# Mutating a minibinder against glycine–tRNA ligase

The target was a bacterial glycine–tRNA ligase.

Target sequence: MAFLIDAYYEEEVKGEKRAVLKFHPRLAPIKAAIFPLVNKDGMPEIAKNIEADLRKSLKVFYDDKGAVGRRYRRQDEAGTPYCITVDTQTIEDKTVTVRERDTMEQERIAIDRLTGYLLNKLHNV

Starting minibinder: MEKFYVLTEGDIIVQFKLDETKEGKKPYAKVDDPNKGKPAYKNYDLNSVEELKAKFPNYDVLEIDEEEFEENIKD

Here is the predicted structure of the unmutated complex.
């Protein structure tokens, strides 16, 4: 395991460059960011409630400004390992998406299981 | 009349402006894959929201107002 790492990367994905700071998740200044997909339909309120709950256990960041894609990029550049998005399906079934920085994959997780999911991911890396 | 949409599939976000008139401009989209360094801007040959949904069958489609679209299109 490298203790001094160059975490900054430029990657090519589908012919495009991607700038990312690949901190080990337990070393990242912010562990998860939370976004509403749009600033209406109660999504910001749900996202803020998730932020308040997660903040009891881990360092998180709420952002509802600008386009969601730019928010993802800013968090990749800041080294944030997980991004959570509240969307229209959240309103229907109380699930959110969790995007993992390093794999660029996402999962849909129930809000009431979110804290345990993230803590487990952070512990087992 | 212009209509505005956010389309999502996974973490890919598309901001879409659609003018359904015969004289309308070709639909314009900001395609934002956060796994890439910058958004891409594309035109599509579509005339209706039904064609939009057919072109992007795996996307969730949400209509938004012009004010939110204009905010989302800013870099």
């Amino acid at each position: 395991m490298a203790f001094l790492i160059d975490a900054y990367y430029e990657e090519e994905v589908k012919g495009e460059k991607r700038a990312v700071l690949k901190f080990h998740p337990r070393l990242a200044p912010i562990k998860a960011a939370i976004f509403p997909l749009v600033n209406k339909d109660g999504m910001p309120e749900i996202a803020k409630n998730i932020e308040a709950d997660l903040r009891k256990s881990l360092k998180v960041f709420y952002d509802d400004k600008g386009a969601v894609g730019r928010r993802y990029r800013r968090q990749d550049e800041a080294g944030t390992p997980y991004c959570i998005t509240v969307d229209t399906q959240t309103i229907e079934d109380k699930t959110v998406t969790v995007r993992e920085r390093d794999t660029m994959e996402q999962e849909r997780i129930a809000i009431d299981r979110l804290t345990g999911y993230l803590l487990n991911k952070l512990h087992n890396v | 009349m212009e209509k505005f949409y956010v389309l999502t599939e996974g973490d890919i976000i598309v901001q879409f402006k659609l003018d359904e008139t015969k004289e309308g401009k070709k639909p314009y989209a900001k395609v934002d894959d956060p796994n890439k360094g910058k958004p891409a801007y594309k035109n599509y040959d579509l005339n209706s929201v039904e064609e939009l949904k057919a072109k992007f069958p795996n996307y969730d489609v949400l209509e938004i107002d012009e004010e939110e679209f204009e905010e989302n299109i800013k870099d």

All structures and binding outcomes here were computed, not measured.

## Glycine 10 to leucine and leucine 62 to lysine

With the binder's glycine 10 changed to leucine and leucine 62 to lysine, predicted binding was less favoured than at the start. Neither design could be placed reliably on the target, so contacts could not explain these loop and strand changes. The starting design remained the running best.

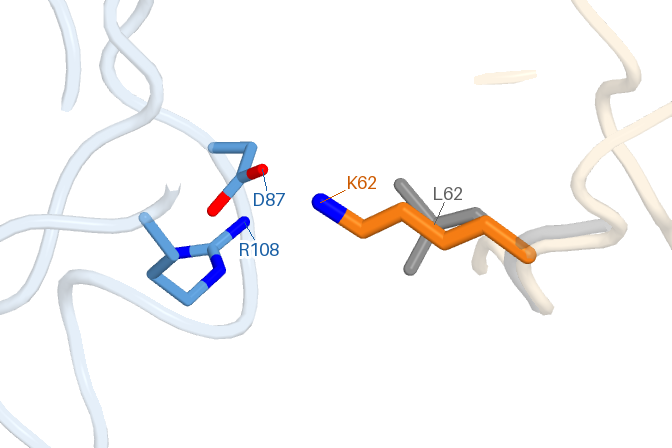
Leucine 62 to lysine near target Asp87 and Arg108, with the old binder laid onto the new pose, the old side chain gray, the new one orange and target residues blue. Each close-up shows one of several predicted models, with close polar atoms joined by dashes; some don't hold up in repeat predictions, and the text doesn't count them.

## Proline 39 to tyrosine

The binder bearing proline 39 to tyrosine, in a loop, was predicted to stick worse than the running best. Its position on the target was still uncertain, leaving no contacts to interpret, and the mutation was dropped.

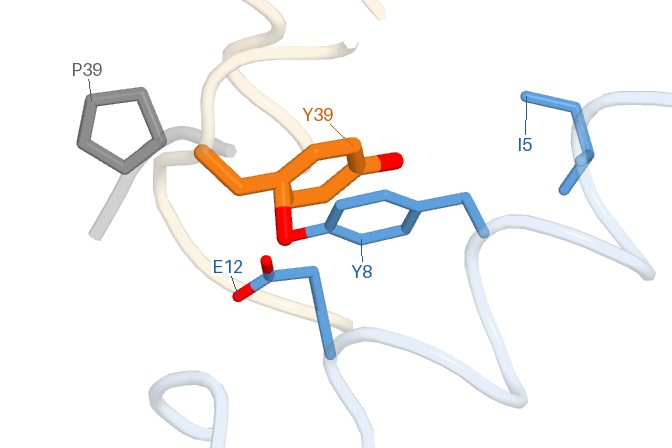
Proline 39 to tyrosine near target Ile5, Tyr8 and Glu12, with the old binder overlaid on the new pose.

## Lysine 36 to leucine

In silico, lysine 36 to leucine improved affinity, making this variant the running best. The binder now had a credible placement, with the loop backbone at Leu36 hydrogen bonded to target Arg73. Removing a positive charge may have helped the loop approach that arginine.

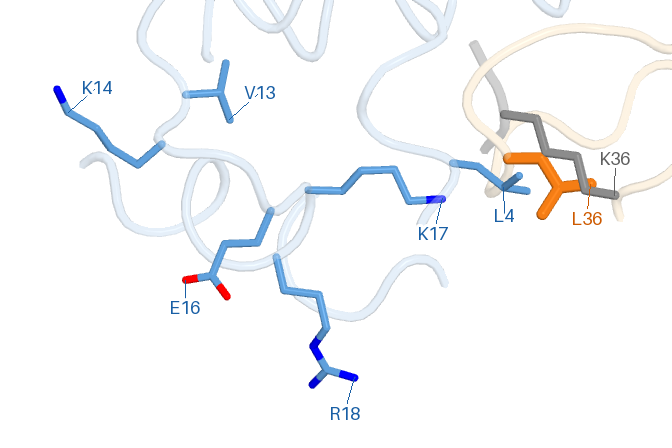
Lysine 36 to leucine among target Val13, Lys14, Glu16, Lys17 and Arg18.

## Proline 34 to glutamine

Changing proline 34 to glutamine, in the same loop, disfavoured the modelled interaction and was dropped. Pro34 had rested against target Tyr72, whereas the variant had no dependable placement. Proline's ring probably both stiffened the loop and suited the aromatic surface.

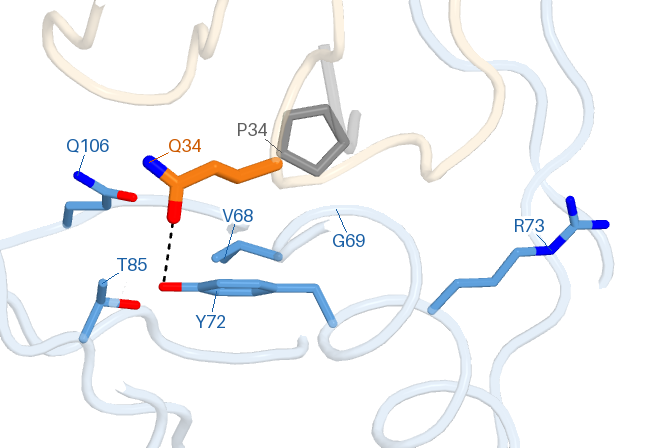
Proline 34 to glutamine near target Val68, Gly69, Tyr72 and Arg73.

## Aspartate 32 to phenylalanine

With aspartate 32 changed to phenylalanine, the binder was predicted to stick far worse than the running best. Asp32, on the third strand, had formed a salt bridge with target Arg73. An uncharged ring cannot replace that pairing, which may be why the binder's placement became uncertain. Asp32 stayed.

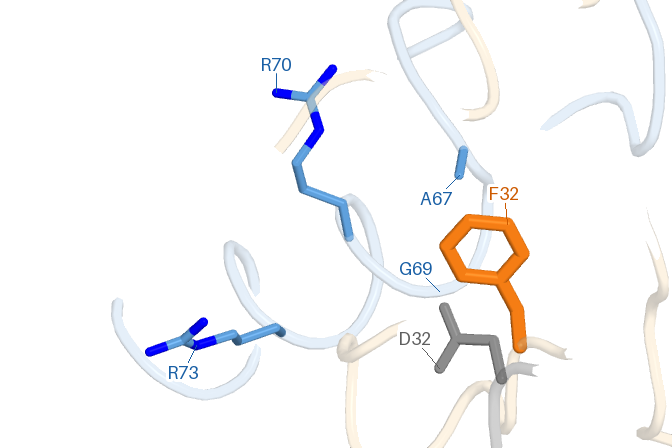
Aspartate 32 to phenylalanine near target Ala67, Gly69, Arg70 and Arg73.

## Aspartate 60 to lysine

Computed affinity improved with aspartate 60 to lysine, which joined Leu36 in the running best. This residue on the fifth strand switched its hydrogen bond from target Thr88 to Gln89. With target Glu92 nearby, a positive side chain plausibly suited the site better than a negative one.

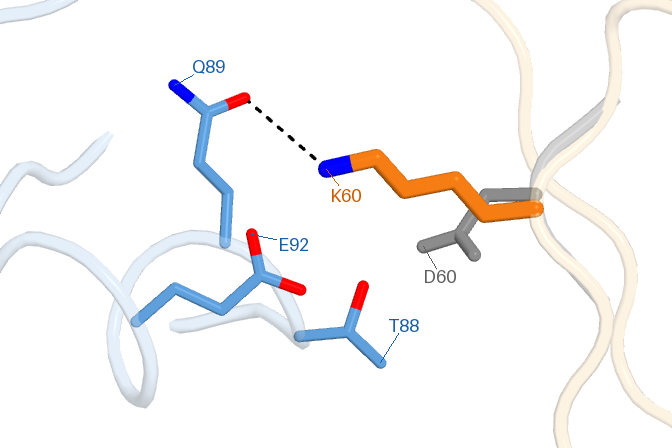
Aspartate 60 to lysine beside target Thr88, Gln89 and Glu92.

## Lysine 38 to arginine

Under the loop mutation lysine 38 to arginine, the predicted interaction was disfavoured. Lys38 had leaned on target Glu16, and arginine made this a salt bridge. However, binder Val6 lost contact with target Val38, and hydrogen bonds from binder Asp11 to target Gln106 and binder Gly37 to target Arg73 disappeared. Those losses may have offset the gain, and Lys38 stayed.

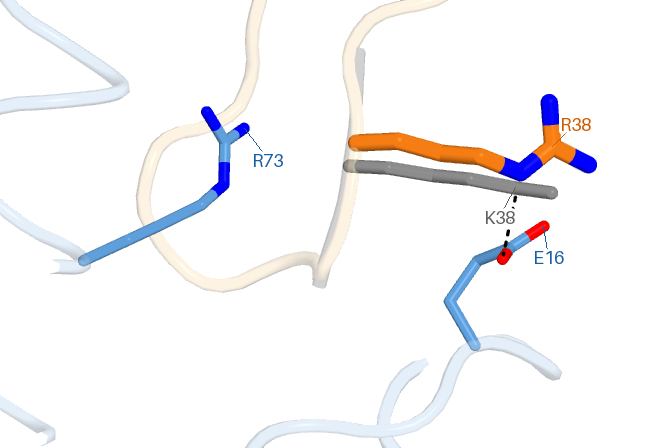
Lysine 38 to arginine with target Glu16 and Arg73.

## Threonine 8 to glutamine and asparagine 72 to leucine

The binder carrying threonine 8 to glutamine and asparagine 72 to leucine was expected to hold far more weakly, and was discarded. On the first strand, Gln8 kept threonine's contact with target Leu37 and added a hydrogen bond to Asp87. On the second helix, Asn72 had sat against target Ala67, while leucine only grazed that area. Binder Val6, Asp11 and Ile13 also lost contacts. Neither mutation could be blamed alone.

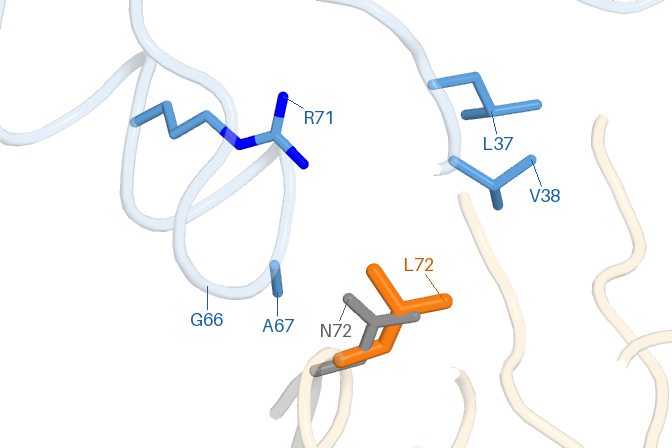
Asparagine 72 to leucine near target Leu37, Val38, Gly66, Ala67 and Arg71.

## Proline 34 to glutamine, alongside Lys60

In silico, proline 34 to glutamine sharply lowered affinity relative to the running best. Pro34 had been nestled against target Gly69 and Tyr72, and without it the binder again had no reliable placement. That supported a role for the rigid ring, which was retained.

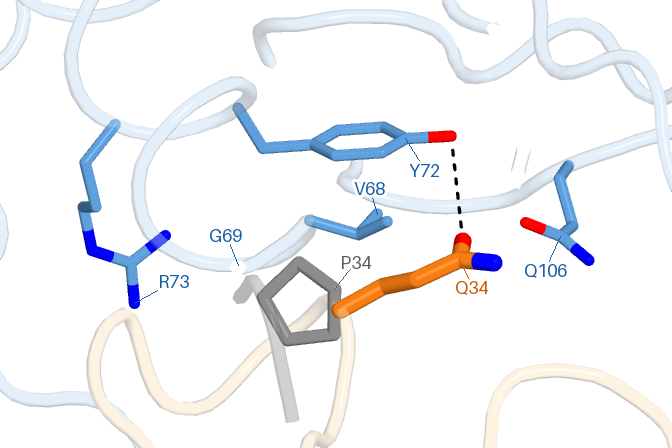
Proline 34 to glutamine near target Gly69, Tyr72, Arg73 and Gln106.

## Leucine 36 to phenylalanine and lysine 60 to serine

Together, leucine 36 to phenylalanine and lysine 60 to serine disfavoured the modelled interaction. Leu36 by now lay against target Val13, Lys14 and Glu16. Phenylalanine kept the backbone bond to target Arg73 but met Met104 instead. Short Ser60 lost lysine's bond to target Gln89, and binder Gly37 and Leu62 also lost contacts. Either mutation could have been responsible, and both were dropped.

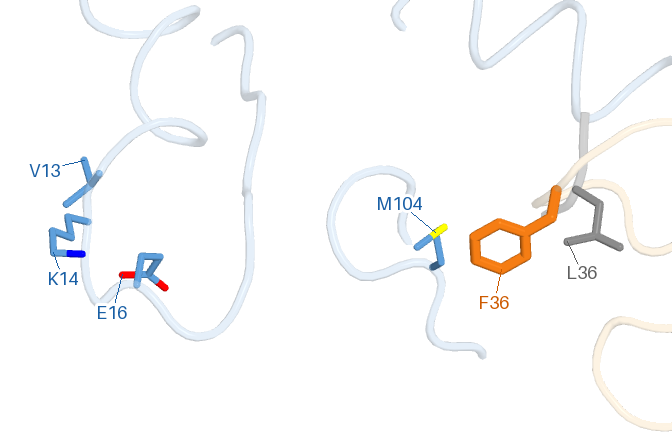
Leucine 36 to phenylalanine with target Val13, Lys14, Glu16 and Met104.

## Threonine 8 to glutamine alone

The binder bearing only threonine 8 to glutamine was predicted to stick worse than the running best. Gln8 still touched target Leu37 and hydrogen bonded to Asp87, while binder Ile13 and Asp32 gained contacts. But binder Asp11, Asp33 and Pro34 lost their links to target Gln106, Arg73 and Gly69, respectively. The longer side chain may have shifted how the binder sat, and Thr8 stayed.

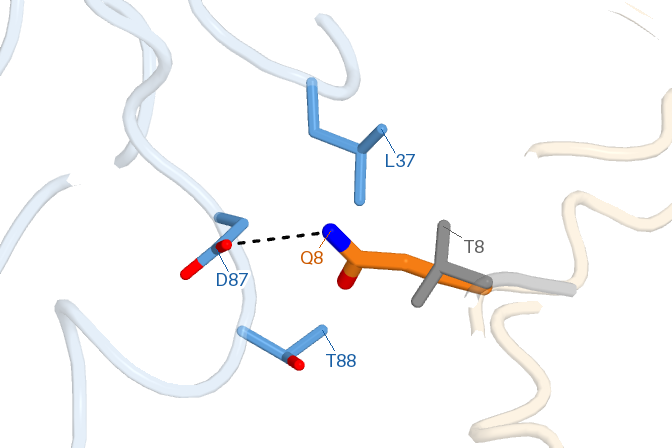
Threonine 8 to glutamine beside target Leu37, Asp87 and Thr88.

## Lysine 60 to arginine and asparagine 72 to glutamine

Computed affinity rose with lysine 60 to arginine and asparagine 72 to glutamine, and both entered the running best. Arg60 replaced the hydrogen bond to target Gln89 with packing and formed a salt bridge with Glu92. Gln72, a carbon longer than asparagine, exchanged contact with target Ala67 for hydrogen bonds to the backbone of Leu37 and Val68. Extra reach may have helped at either site, but the effects were not separated.

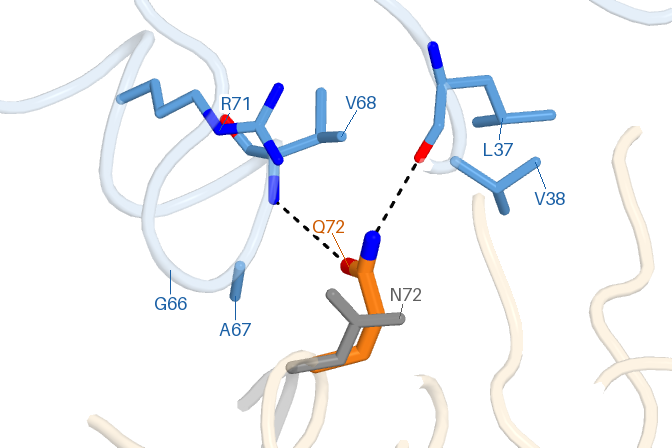
Asparagine 72 to glutamine near target Leu37, Val38, Ala67 and Val68.

## Threonine 8 to glutamine, alongside Arg60 and Gln72

On this background, threonine 8 to glutamine strongly disfavoured the predicted interaction and was dropped. Gln8 again added a bond to target Asp87, but binder Asp11 lost its bond to target Gln106, and binder Ile13 and Gln72 both let go of target Val68. The local gain seemed to cost the wider fit.

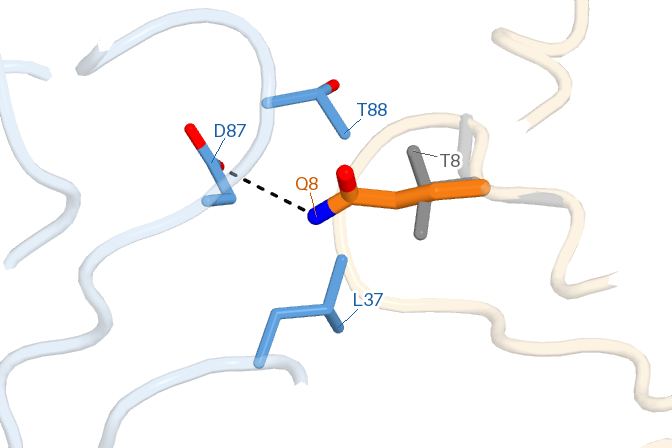
Threonine 8 to glutamine with target Leu37, Asp87 and Thr88.

## Lysine 38 to arginine, alongside Arg60 and Gln72

With lysine 38 changed to arginine, the binder was predicted to stick about as well as the running best. Arginine kept the packing against target Glu16 and added a salt bridge, while binder Gln72 lost its bond to target Val68. These changes may have cancelled out, and Lys38 stayed.

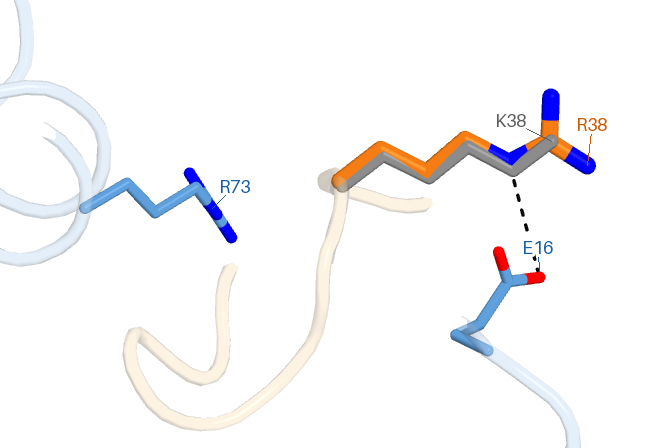
Lysine 38 to arginine near target Glu16 and Arg73.

## Arginine 60 to aspartate

In silico, arginine 60 to aspartate caused a steep decline in affinity. Restoring the starting residue brought back the hydrogen bond to target Thr88 but gave up the Gln89 contact and Glu92 salt bridge. Binder Ile13, Pro34 and Lys38 lost packing too. This strengthened the case for a positive charge here, and Arg60 was kept.

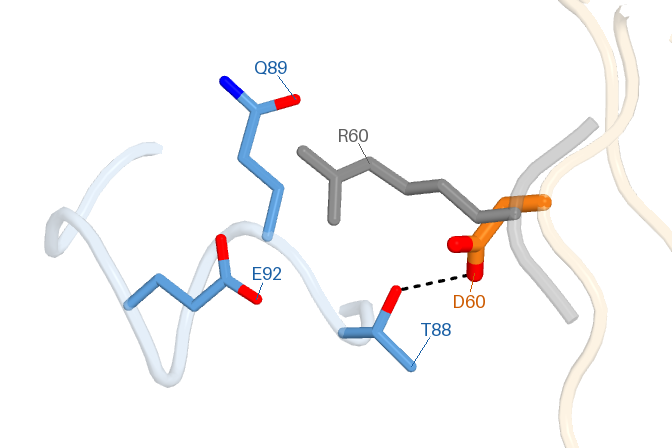
Arginine 60 to aspartate beside target Thr88, Gln89 and Glu92.

## Threonine 8 to glutamine and proline 34 to glutamine

Combining threonine 8 to glutamine with proline 34 to glutamine strongly disfavoured the modelled interaction. Gln8 left target Leu37 for Asp87, and Gln34 left target Gly69 while hydrogen bonding to Tyr72 and Gln106. Binder Asp33 gained a salt bridge with target Lys14, but it and binder Asp32 lost their hold on target Arg73. The new polar contacts apparently could not compensate, and neither mutation was kept.

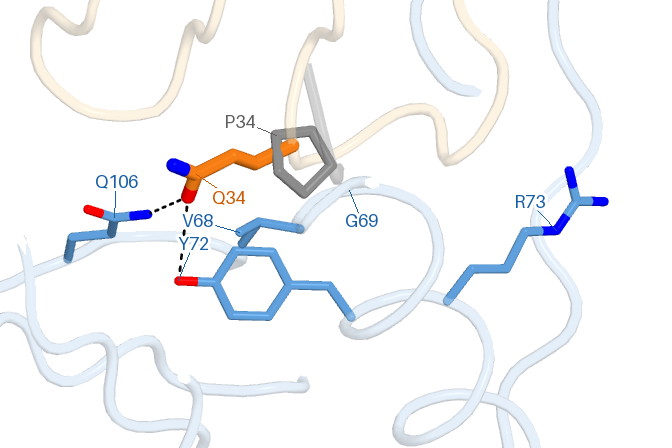
Proline 34 to glutamine among target Val68, Gly69, Tyr72, Arg73 and Gln106.

## Aspartate 11 to proline

The binder bearing aspartate 11 to proline was predicted to stick better and became the running best. The contacts did not explain why. Asp11 had hydrogen bonded to target Gln106, which proline only brushed, and binder Gly37 lost a backbone bond to target Lys17. Proline may have held the loop around position 11 in a useful shape.

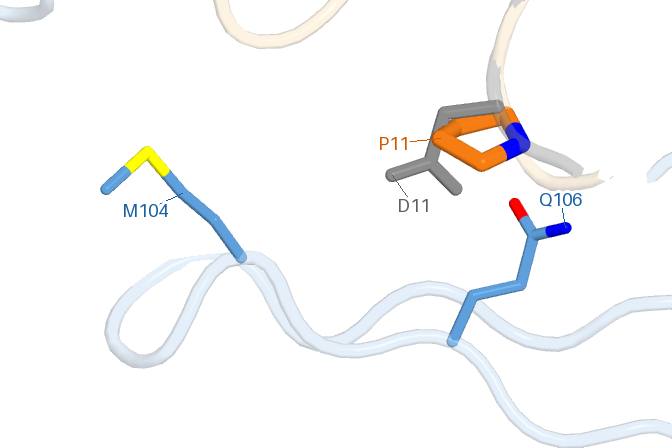
Aspartate 11 to proline near target Met104 and Gln106.

## Glutamate 68 to phenylalanine

Computed affinity fell sharply with glutamate 68 to phenylalanine, which was discarded. On the second helix, Glu68 had touched target Val38 and hydrogen bonded to the backbone of Asn39. Phenylalanine lay against both but could not make that bond. Despite gains elsewhere, binder Glu71 lost its packing against target Gly66, and binder Gln72 its bond to target Leu37, suggesting that the bulky ring displaced the helix.

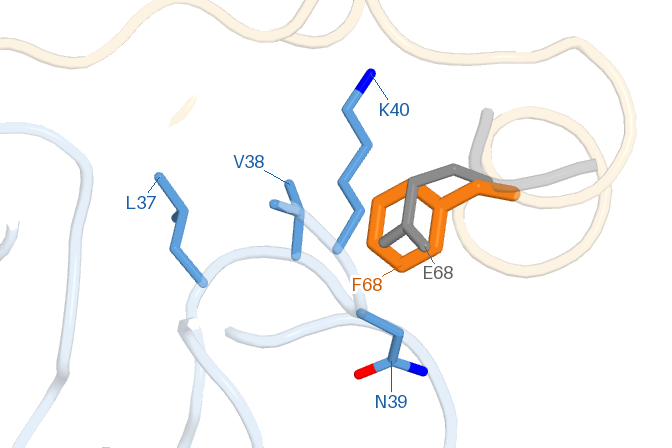
Glutamate 68 to phenylalanine beside target Leu37, Val38, Asn39 and Lys40.

## The final design

The best design overall carried aspartate 11 to proline, lysine 36 to leucine, aspartate 60 to arginine and asparagine 72 to glutamine. It had a confidently modelled interface and was predicted to bind far better than the start.

Final sequence: MEKFYVLTEGPIIVQFKLDETKEGKKPYAKVDDPNLGKPAYKNYDLNSVEELKAKFPNYRVLEIDEEEFEEQIKD

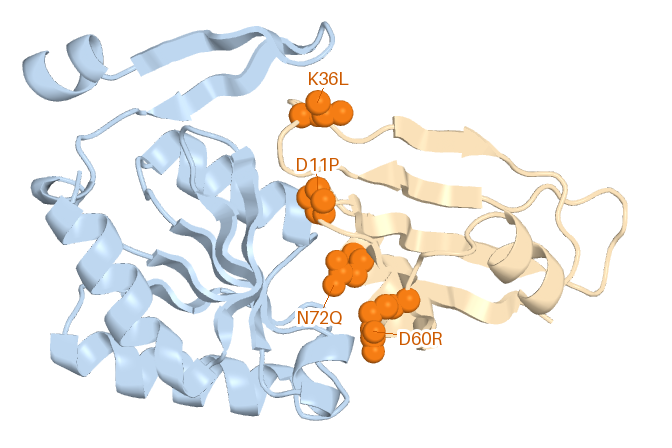
The whole final complex, with the target pale blue, the binder pale orange and side chains that differ from the start as orange spheres.

## What this target wants from a binder

The predictions favoured a binder whose residues 32 to 38 gathered around target Arg73, with an acidic Asp32 for the salt bridge and backbone hydrogen bonds from positions 33, 36 and 37. Within that stretch, they preferred rigid Pro34 against target Gly69 and Tyr72, and uncharged Leu36 against target Val13 and Lys14.

Elsewhere, they favoured a long, positive side chain at binder position 60, near target Glu92, and proline at binder position 11. Binder Val6, Thr8 and Ile13 covered target Leu37, while the polar side chains of binder Glu68, Glu71 and Gln72 reached exposed target backbone, although Gln72 was never tested alone.

The predictions argued against phenylalanine at binder positions 32 and 68, glutamine at 8 and 34, and aspartate at 60, and showed no benefit from arginine at 38. An added hydrogen bond or salt bridge often failed to improve predicted binding when established contacts were lost along with it.